Q: The target is the DUF3244 domain-containing protein from a Flavobacteriaceae bacterium, and the binder is an antibody Fv, numbered sequentially along each chain.

Target sequence: MKKLLLIGFIFFAVISSGFSKSGLTIPVNQTFILGELNAKNYSAEFANVSEFKVLITIQSKTSAQILNELELQPNQKIKLFISKDEIAYFKNDNEQVVKVSLDLNKGVEGMRYIKEK

Starting heavy-chain and light-chain sequences: VH: EVQLQESGPSLVKPSQTLSLTCSVTGDSVSSTFWSWIRKFPGNKLEYMGYIRYDGSTVYHPSLKSRISITRDTSKNQHYLQLSSVTTEDTATYYCANSQLTYWGEGTLVTVSA VL: DIVLTQSPATLSVTPGDSVSLSCRASQSVRGLFHWYQQKSHESPRLLIKYVDQLDSGIPSRFSGSGSGTDFTLSINSVETEDFGMYFCQQSFGRLYTFGGGTKLEIK

Structure prediction before any mutation:
């Protein structure tokens, strides 16, 4: 399992077409960002494969308004439909790393991590 | 095994403040979002708002001038206050976790002179 | 607010019947849609989350389907413990809303 660890504004592109599953490790006090540079609507299936919750925030790219927020509980799986005009944030506010399985229906540009607080 | 329990007076007079406590066991009040929901006579459910783990709140716009949700992390409790109540605030009040998977038992609050 | 309209308001059935309950949203909720059961003097109980995912411990006779604005809860072969109120709920916005409920009662 390789974790994606980005500090600052390093960009990583996920391979499109045929991509069905990958693993993310979100370090303590970090946020994984999905879709920041993406220009297409997409669907994403997230499965929390750890024992700690992950905060998910959906934000408008243009207004910065928080459109939705929810928690991905341990062992919970959800499917989200995310607009090209939206960014998804996955925040680890726990004292341990969390692991999320990610299944995208297409390639999504603008994946990175940032350190919060 | 998260458990939630509402407590507070069952009768409140018009114009007074309705105050309820939600006691949480099996999870920390500071670890997630905590919600208040009420059910009116006639089975209408209304989501009132929630408090976030950082203490900030989001309220239903129709209640924003009258509602306050707060917490006490040392007691592992969160609270609902609704000011200037009328008989239309008569309802069963529930606390719940962020995804509404765990609900308290509910407490009926009657607003009557 | 996103309005959820449930139909029918009341459904009278005999145990063993199969039934479907409908909920329609005033706008797309993008699959952030859930079903609850509430029996007399009890708190709501989550049945189905995210359109079609049974919550832990929910019997397989319950199922959910739908997309966008139109959603259905199905109960295959109703049992006597299934009578009560059923509510739909959306979590697409920050402030959730519920449907008006469907009462499932014995004929």
């Amino acid at each position: 399992m390789k974790k994606l660890l980005l500090i600052g504004f390093i960009f990583f592109a996920v391979i499109s077409s045929g991509f069905s599953k990958s693993g993310l490790t979100i370090p303590v006090n970090q946020t994984f960002i999905l879709g920041e540079l993406n220009a297409k609507n997409y669907s994403a299936e997230f499965a929390n494969v750890s024992e700690f919750k992950v905060l998910i925030t959906i934000q408008s790219k243009t207004s910065a308004q928080i459109l939705n927020e929810l928690e991905l509980q341990p062992n919970q799986k959800i499917k989200l439909f995310i607009s090209k005009d939206e960014i998804a944030y996955f925040k680890n506010d726990n004292e341990q790393v969390v692991k999320v399985s990610l299944d995208l229906n297409k390639g999504v540009e603008g994946m990175r991590y940032i350190k919060e607080k | 095994e998260v458990q939630l329990q509402e407590s507070g007076p069952s009768l409140v007079k018009p114009s007074q403040t309705l105050s309820l406590t939600c006691s949480v066991t099996g999870d920390s009040v500071s670890s997630t979002f905590w919600s208040w929901i009420r059910k009116f006579p006639g089975n209408k459910l209304e989501y009132m708002g929630y408090i976030r783990y950082d203490g900030s709140t989001v309220y239903h716009p129709s209640l924003k001038s009258r509602i306050s949700i707060t917490r006490d992390t040392s007691k592992n409790q969160h609270y609902l206050q609704l000011s200037s109540v009328t008989t239309e605030d008569t309802a069963t009040y529930y606390c719940a976790n962020s995804q509404l998977t765990y609900w308290g038992e509910g407490t009926l609050v009657t607003v009557s002179a | 607010d996103i309005v959820l309209t449930q139909s029918p308001a009341t459904l009278s059935v005999t145990p063993g019947d199969s039934v479907s309950l409908s909920c329609r949203a005033s706008q797309s909720v993008r699959g952030l849609f859930h079903w609850y059961q509430q029996k007399s003097h009890e708190s709501p109980r989550l049945l189905i989350k995210y359109v079609d995912q049974l919550d832990s411990g929910i019997p397989s006779r319950f199922s959910g389907s739908g997309s966008g604005t139109d959603f259905t809860l199905s109960i295959n072969s109703v049992e006597t413990e299934d009578f009560g109120m059923y509510f739909c709920q959306q979590s697409f916005g920050r402030l959730y809303t519920f449907g008006g409920g469907t009462k499932l009662e014995i004929k």

A: Both the structures and the effects on binding discussed here are computed by a prediction model; they are plausible estimates, not measurements.

Q: The first candidate carries heavy-chain S31Q and F33K, both in CDR-H1, and light-chain Y50W in CDR-L2. How does it compare with the starting design?

A: It is predicted to bind much more weakly, so the start remains the parent. There, the backbone of heavy-chain S31 hydrogen-bonds to target K53, heavy-chain F33 packs on L55 and E69, and light-chain Y50 packs on I78. The candidate's pose is too uncertain to show which contacts survive. One possible reason is that K33 gives up aromatic, greasy surface beside L55, but the substitutions aren't separated.

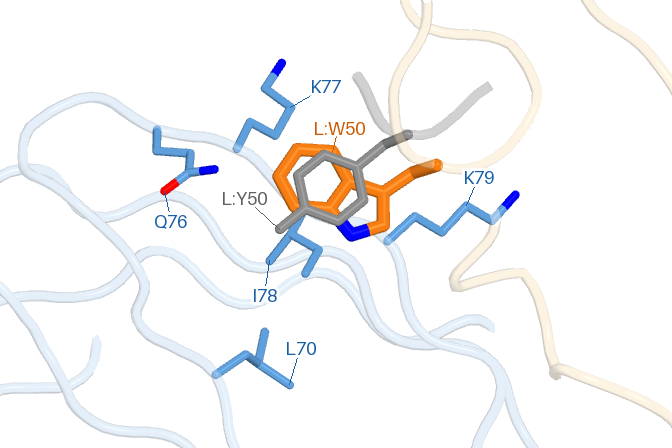
Light-chain Y50W, with the old side chain in gray, the new one in orange and target residues, including K77 and I78, in blue. Only one of the repeated predictions is pictured each time, with dashes for its possible hydrogen bonds; the discussion ignores those that don't recur across predictions.

Q: Next come heavy-chain F33R and, in CDR-H2, heavy-chain Y50K. Both put a positive charge near target E69. What happens?

A: Binding is computed to diminish greatly, and the parent stays. Heavy-chain Y50 normally both packs on E69 and hydrogen-bonds to it, next to F33. The model settles on no reliable arrangement for R33 and K50. Opposite charges should attract, so perhaps what is missed is the aromatic surface the two residues supplied together.

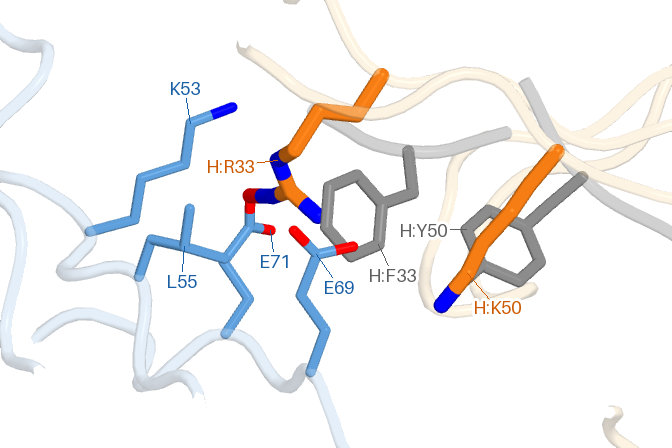
Heavy-chain F33R and Y50K near target L55, E69 and E71.

Q: What about heavy-chain S98R in CDR-H3 with light-chain R30Y and L32E in CDR-L1?

A: This trio is computed to be strongly unfavorable and isn't carried forward. In the parent, heavy-chain S98 hydrogen-bonds to target E71. Light-chain R30 packs on F81, bonds to its backbone and forms a salt bridge with E86, while L32 only grazes N68 and L80. The new contacts can't be read with confidence. A charge at E32 may sit poorly beside greasy L80, though any of the three could be responsible.

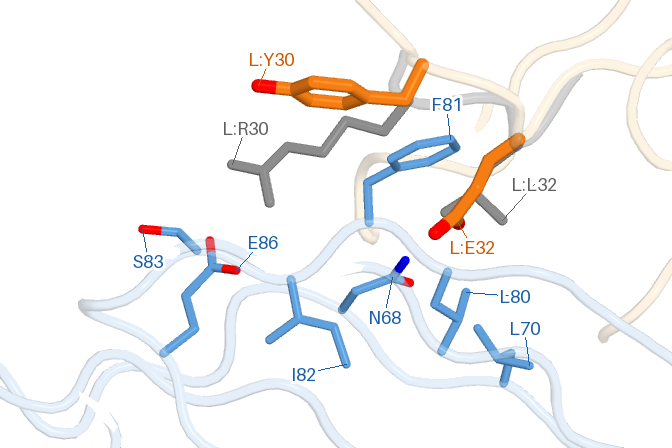
Light-chain R30Y and L32E, laid onto the earlier design's pose, near target L80, F81 and E86.

Q: The next candidate pairs heavy-chain R52K in CDR-H2, which keeps the positive charge, with light-chain Y50S, which removes an aromatic ring. Does it hold up?

A: No, it is predicted to bind far more weakly, and the parent is unchanged. Heavy-chain R52 forms a salt bridge with target E69, and light-chain Y50 packs on I78. The modelled pose is again unsettled. S50 is probably too small to cover I78 as Y50 does, but the contribution of K52 remains unknown.

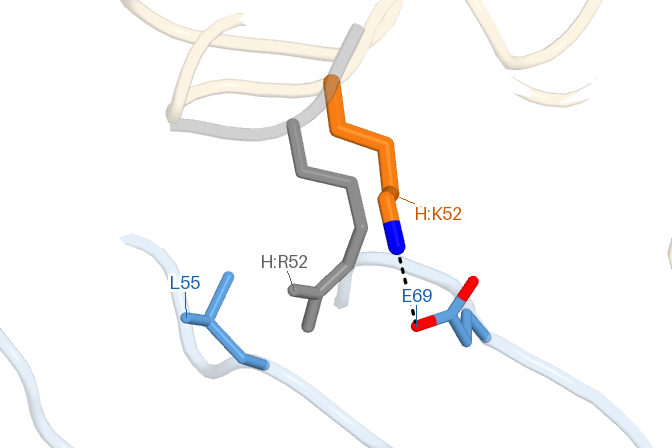
Heavy-chain R52K near target L55 and E69.

Q: Now heavy-chain T32S in CDR-H1, heavy-chain Y53S in CDR-H2 and light-chain D55E, just after CDR-L2's contact residues, are combined. What is the effect?

A: The combination is predicted to boost binding and becomes the new parent. Heavy-chain S32 hydrogen-bonds to target K53, where T32 bonded to E71. S53 loses Y53's packing on L55, and light-chain position 55 has no steady contact before or after. Elsewhere, the backbone of heavy-chain F33 gains a hydrogen bond to E71. Light-chain R94 trades its salt bridge with E69 for packing there and a bond to the backbone of I66. The contacts show a rearrangement, not which substitution helps.

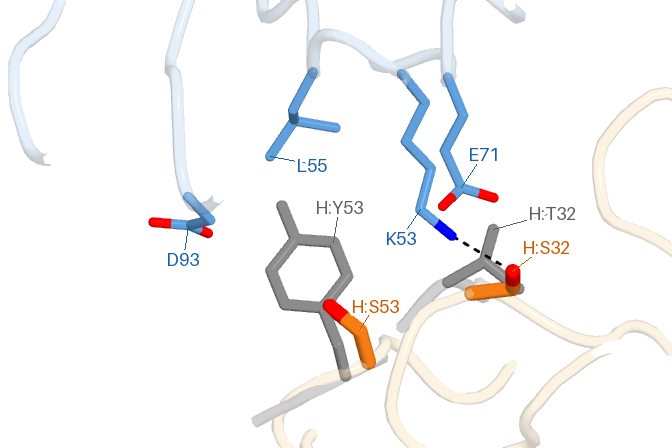
Heavy-chain T32S and Y53S near target K53, L55 and E71.

Q: From that parent, heavy-chain S32T restores the original residue, while light-chain G31I and G93N enlarge two glycines in CDR-L1 and CDR-L3. Is that tolerated?

A: The candidate is computed to be highly unfavorable, so the parent stands. Its pose is uncertain, leaving the fate of S32's hydrogen bond to target K53 unclear. Light-chain G31 had no steady contact and G93 only brushed L67 and N68. The added bulk at the glycines may crowd the light-chain side, but the contacts can't confirm it.

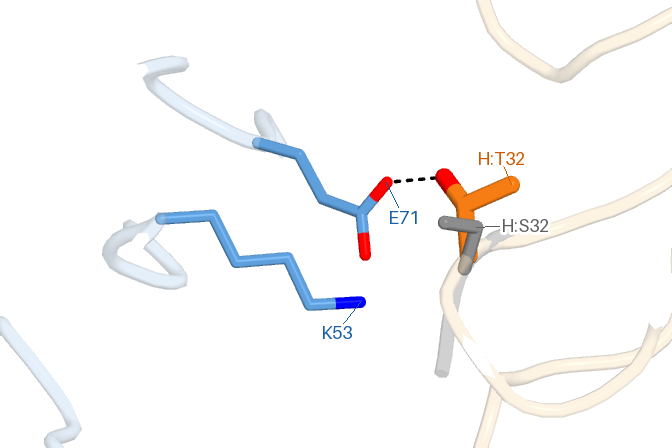
Heavy-chain S32T near target K53 and E71.

Q: Heavy-chain S32H and S98T are tried together. Both residues hydrogen-bond to the target in the parent. What changes?

A: Predicted binding drops sharply, and the parent is kept. H32 merely skims target K53, E71 and Q73, and S32's bond to K53 is gone. T98 touches E71 only lightly, without S98's hydrogen bond, and heavy-chain R52 stops packing on E69. The small serines may simply fit these spots better than bulkier side chains.

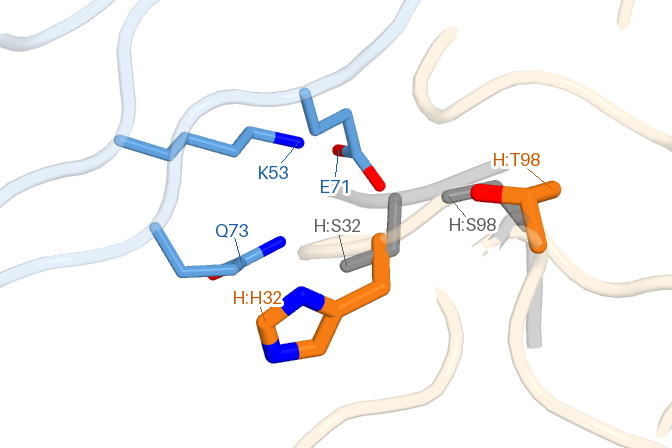
Heavy-chain S32H and S98T near target K53, E71 and Q73.

Q: What if heavy-chain S31E is joined by light-chain R30L?

A: The pair is predicted to bind much more weakly, and the parent remains. Its contacts can't be resolved with confidence. L30 has no polar group to replace R30's side-chain bond to the backbone of target F81, which may contribute. The share due to E31 is unknown.

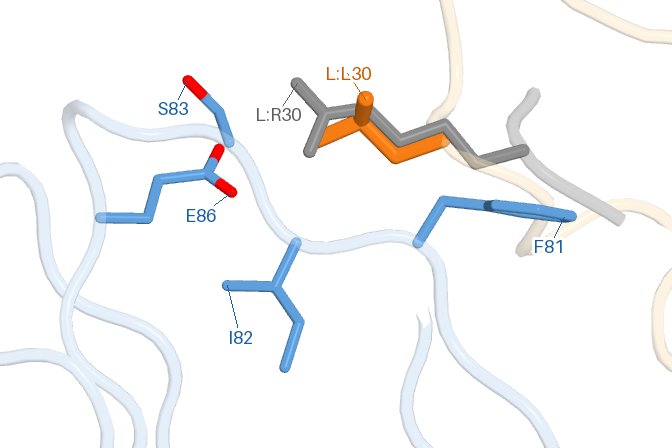
Light-chain R30L near target F81 and E86.

Q: Two neighbors in CDR-L3 change next: light-chain G93T and R94M. How do they fare?

A: They are computed to be favorable together, and the candidate becomes the parent. M94 packs on target I66, L67, N68 and E69; R94 packed on I66, N68 and E69 and bonded to the backbone of I66. T93 touches L67 and N68 as lightly as G93 did, and the backbone bond from light-chain F92 to N68 disappears. Greasy M94 plausibly suits I66 and L67, though T93 isn't tested apart from it.

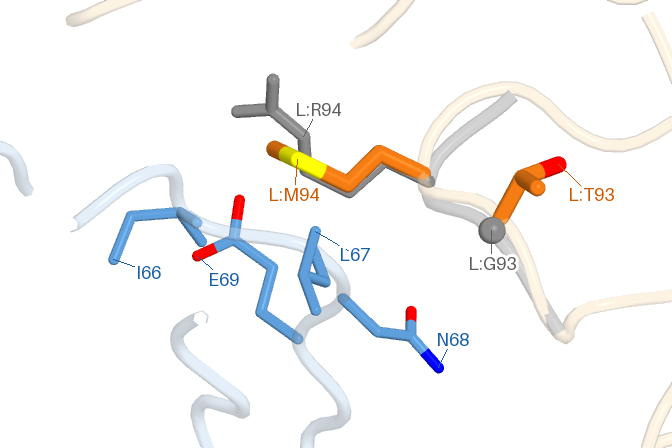
Light-chain G93T and R94M near target I66, L67, N68 and E69.

Q: Heavy-chain D27E, in CDR-H1, now joins light-chain R30N and F92W. Does the new parent improve?

A: Predicted binding is essentially unchanged, so the parent is retained. E27 grazes target K53 just as D27 did. N30 loses the salt bridge with E86 but still bonds to the backbone of F81 and packs on L80 and F81. W92 packs on N68 and its backbone bonds there. These gains may offset the lost salt bridge.

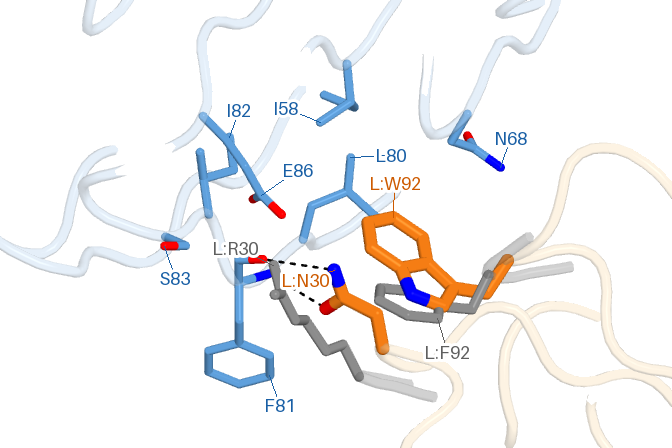
Light-chain R30N and F92W near target N68, F81 and E86.

Q: How about heavy-chain S31E and S32Q with light-chain T93Q?

A: This candidate is predicted to bind far more weakly and is dropped. The backbone bond from position 31 to target K53 survives, but Q32 bonds to Q73 instead of K53. Heavy-chain S98 loses its bond to E71, Q99 no longer packs on L70, and light-chain Q93 only brushes L67. The longer Q32 may disturb its neighbors, but that isn't isolated.

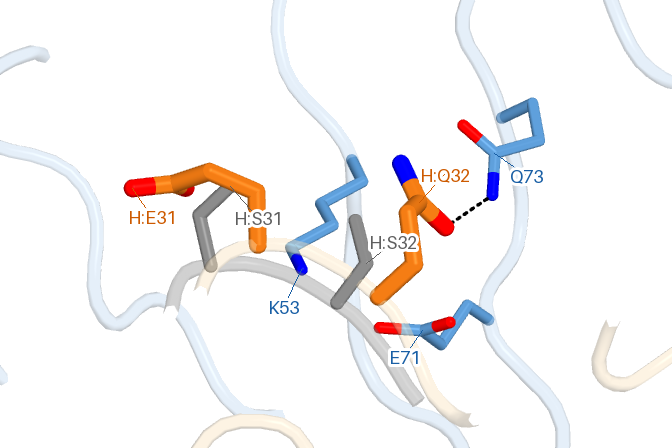
Heavy-chain S31E and S32Q near target K53, E71 and Q73.

Q: Heavy-chain D27E returns, now with light-chain L32D and Y50S. What does the model say?

A: It expects a severe loss of binding, and the parent stays. Light-chain D32 and S50 lose their packing on target L80 and I78, leaving only light touches. Heavy-chain S53 gains bonds to K53 and E71, while S32, S98 and Q99 lose theirs to K53, E71 and L70 respectively. Lost greasy contact on the light-chain side is a plausible cause, since D27E also appears in the candidate that matched the parent.

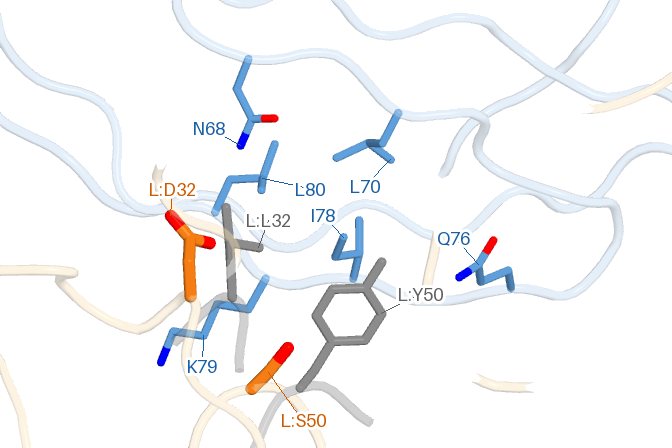
Light-chain L32D and Y50S near target I78, K79 and L80.

Q: Then heavy-chain S31K and F33H are combined with light-chain L32Q. Is a smaller, more polar ring enough at position 33?

A: Not in this combination: it is computed to be strongly unfavorable, and the parent is unchanged. H33 keeps its contacts with target E71 but loses F33's packing on L55 and E69. K31 retains the backbone bond to K53, and light-chain Q32 still packs on L80. Heavy-chain Y50 and Q99 also lose packing on E69 and L70. H33 probably suits greasy L55 less well than F33.

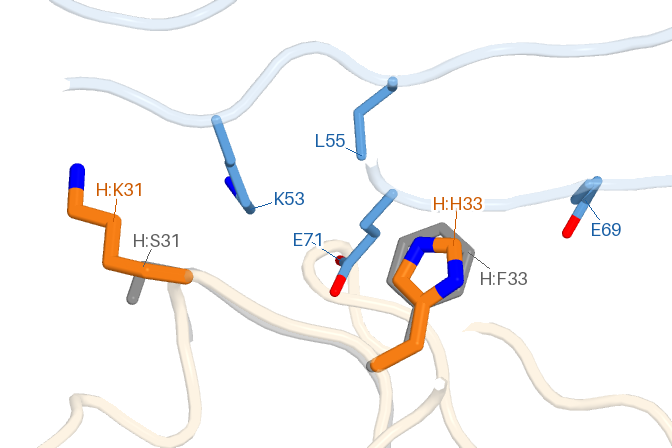
Heavy-chain S31K and F33H near target K53, L55, E69 and E71.

Q: What do heavy-chain S32T, Y50R and Q99R do together?

A: They are predicted to diminish binding severely, so the parent is kept. T32 bonds to target E71 instead of K53, and R50 forms a salt bridge with E69. R99, however, packs on Q73 and gives up Q99's contacts with L70, Q76 and the backbone of E71. Heavy-chain F33's backbone bond to E71 and light-chain M94's packing on L67 also vanish. The new salt bridge evidently doesn't offset the overall loss.

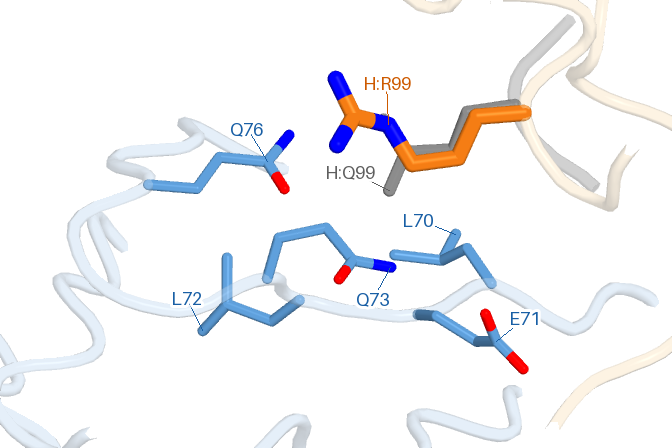
Heavy-chain Q99R near target L70, E71, Q73 and Q76.

Q: And heavy-chain S32R and Q99M with light-chain S91F, in CDR-L3?

A: This candidate, too, is predicted to bind much more weakly, and the parent stands. M99 still packs on target L70 but loses the hydrogen bonds to Q76 and the backbone of E71, which its side chain can't replace. R32 only skims E71 and Q73, and heavy-chain Y50 stops packing on E69. F91 keeps its backbone bond to N68 and adds packing on L70, while light-chain Y50 bonds to Q76 and the backbone of F92 to N68. Those gains don't rescue the combination.

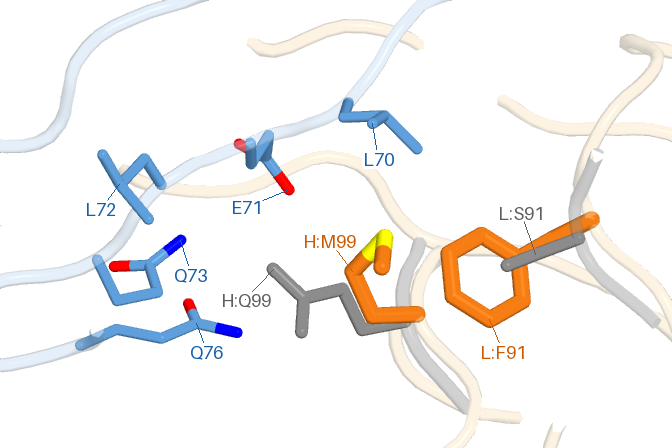
Heavy-chain Q99M and light-chain S91F near target L70, E71 and Q76.

Q: Which design is the overall best?

A: It is the parent holding heavy-chain T32S and Y53S with light-chain D55E, G93T and R94M, and it is predicted to bind far more tightly than the start.

Final heavy-chain and light-chain sequences: VH: EVQLQESGPSLVKPSQTLSLTCSVTGDSVSSSFWSWIRKFPGNKLEYMGYIRSDGSTVYHPSLKSRISITRDTSKNQHYLQLSSVTTEDTATYYCANSQLTYWGEGTLVTVSA VL: DIVLTQSPATLSVTPGDSVSLSCRASQSVRGLFHWYQQKSHESPRLLIKYVDQLESGIPSRFSGSGSGTDFTLSINSVETEDFGMYFCQQSFTMLYTFGGGTKLEIK

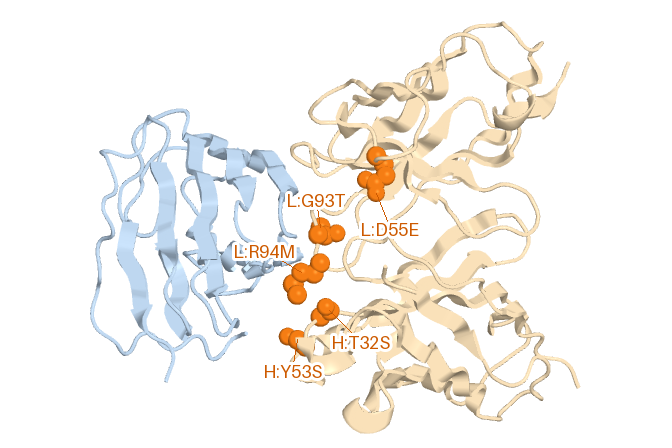
The whole final complex, with the target in pale blue, the binder in pale orange and the side chains that differ from the start as orange spheres.

Q: What does this target want from a binder?

A: The predictions favor aromatic heavy-chain F33 and Y50 against target L55 and E69, with R52 adding a salt bridge to E69. Small, polar S32 and S98 suit K53 and E71, and Q99 combines packing on L70 with hydrogen bonds to E71 and Q76. On the light chain, greasy L32 and M94 and aromatic Y50 cover L80, the I66–L67 stretch and I78. Position 30 favors a side chain that can bond to the backbone of F81: R does so, and N appears tolerated.

The predictions advise against charged or more polar replacements at heavy-chain F33 and light-chain L32, shrinking light-chain Y50, and enlarging heavy-chain S32 or S98. Adding positive charge near E69 and E71 isn't a reliable shortcut. These cautions stay provisional, because every candidate combines substitutions and none isolates a single position.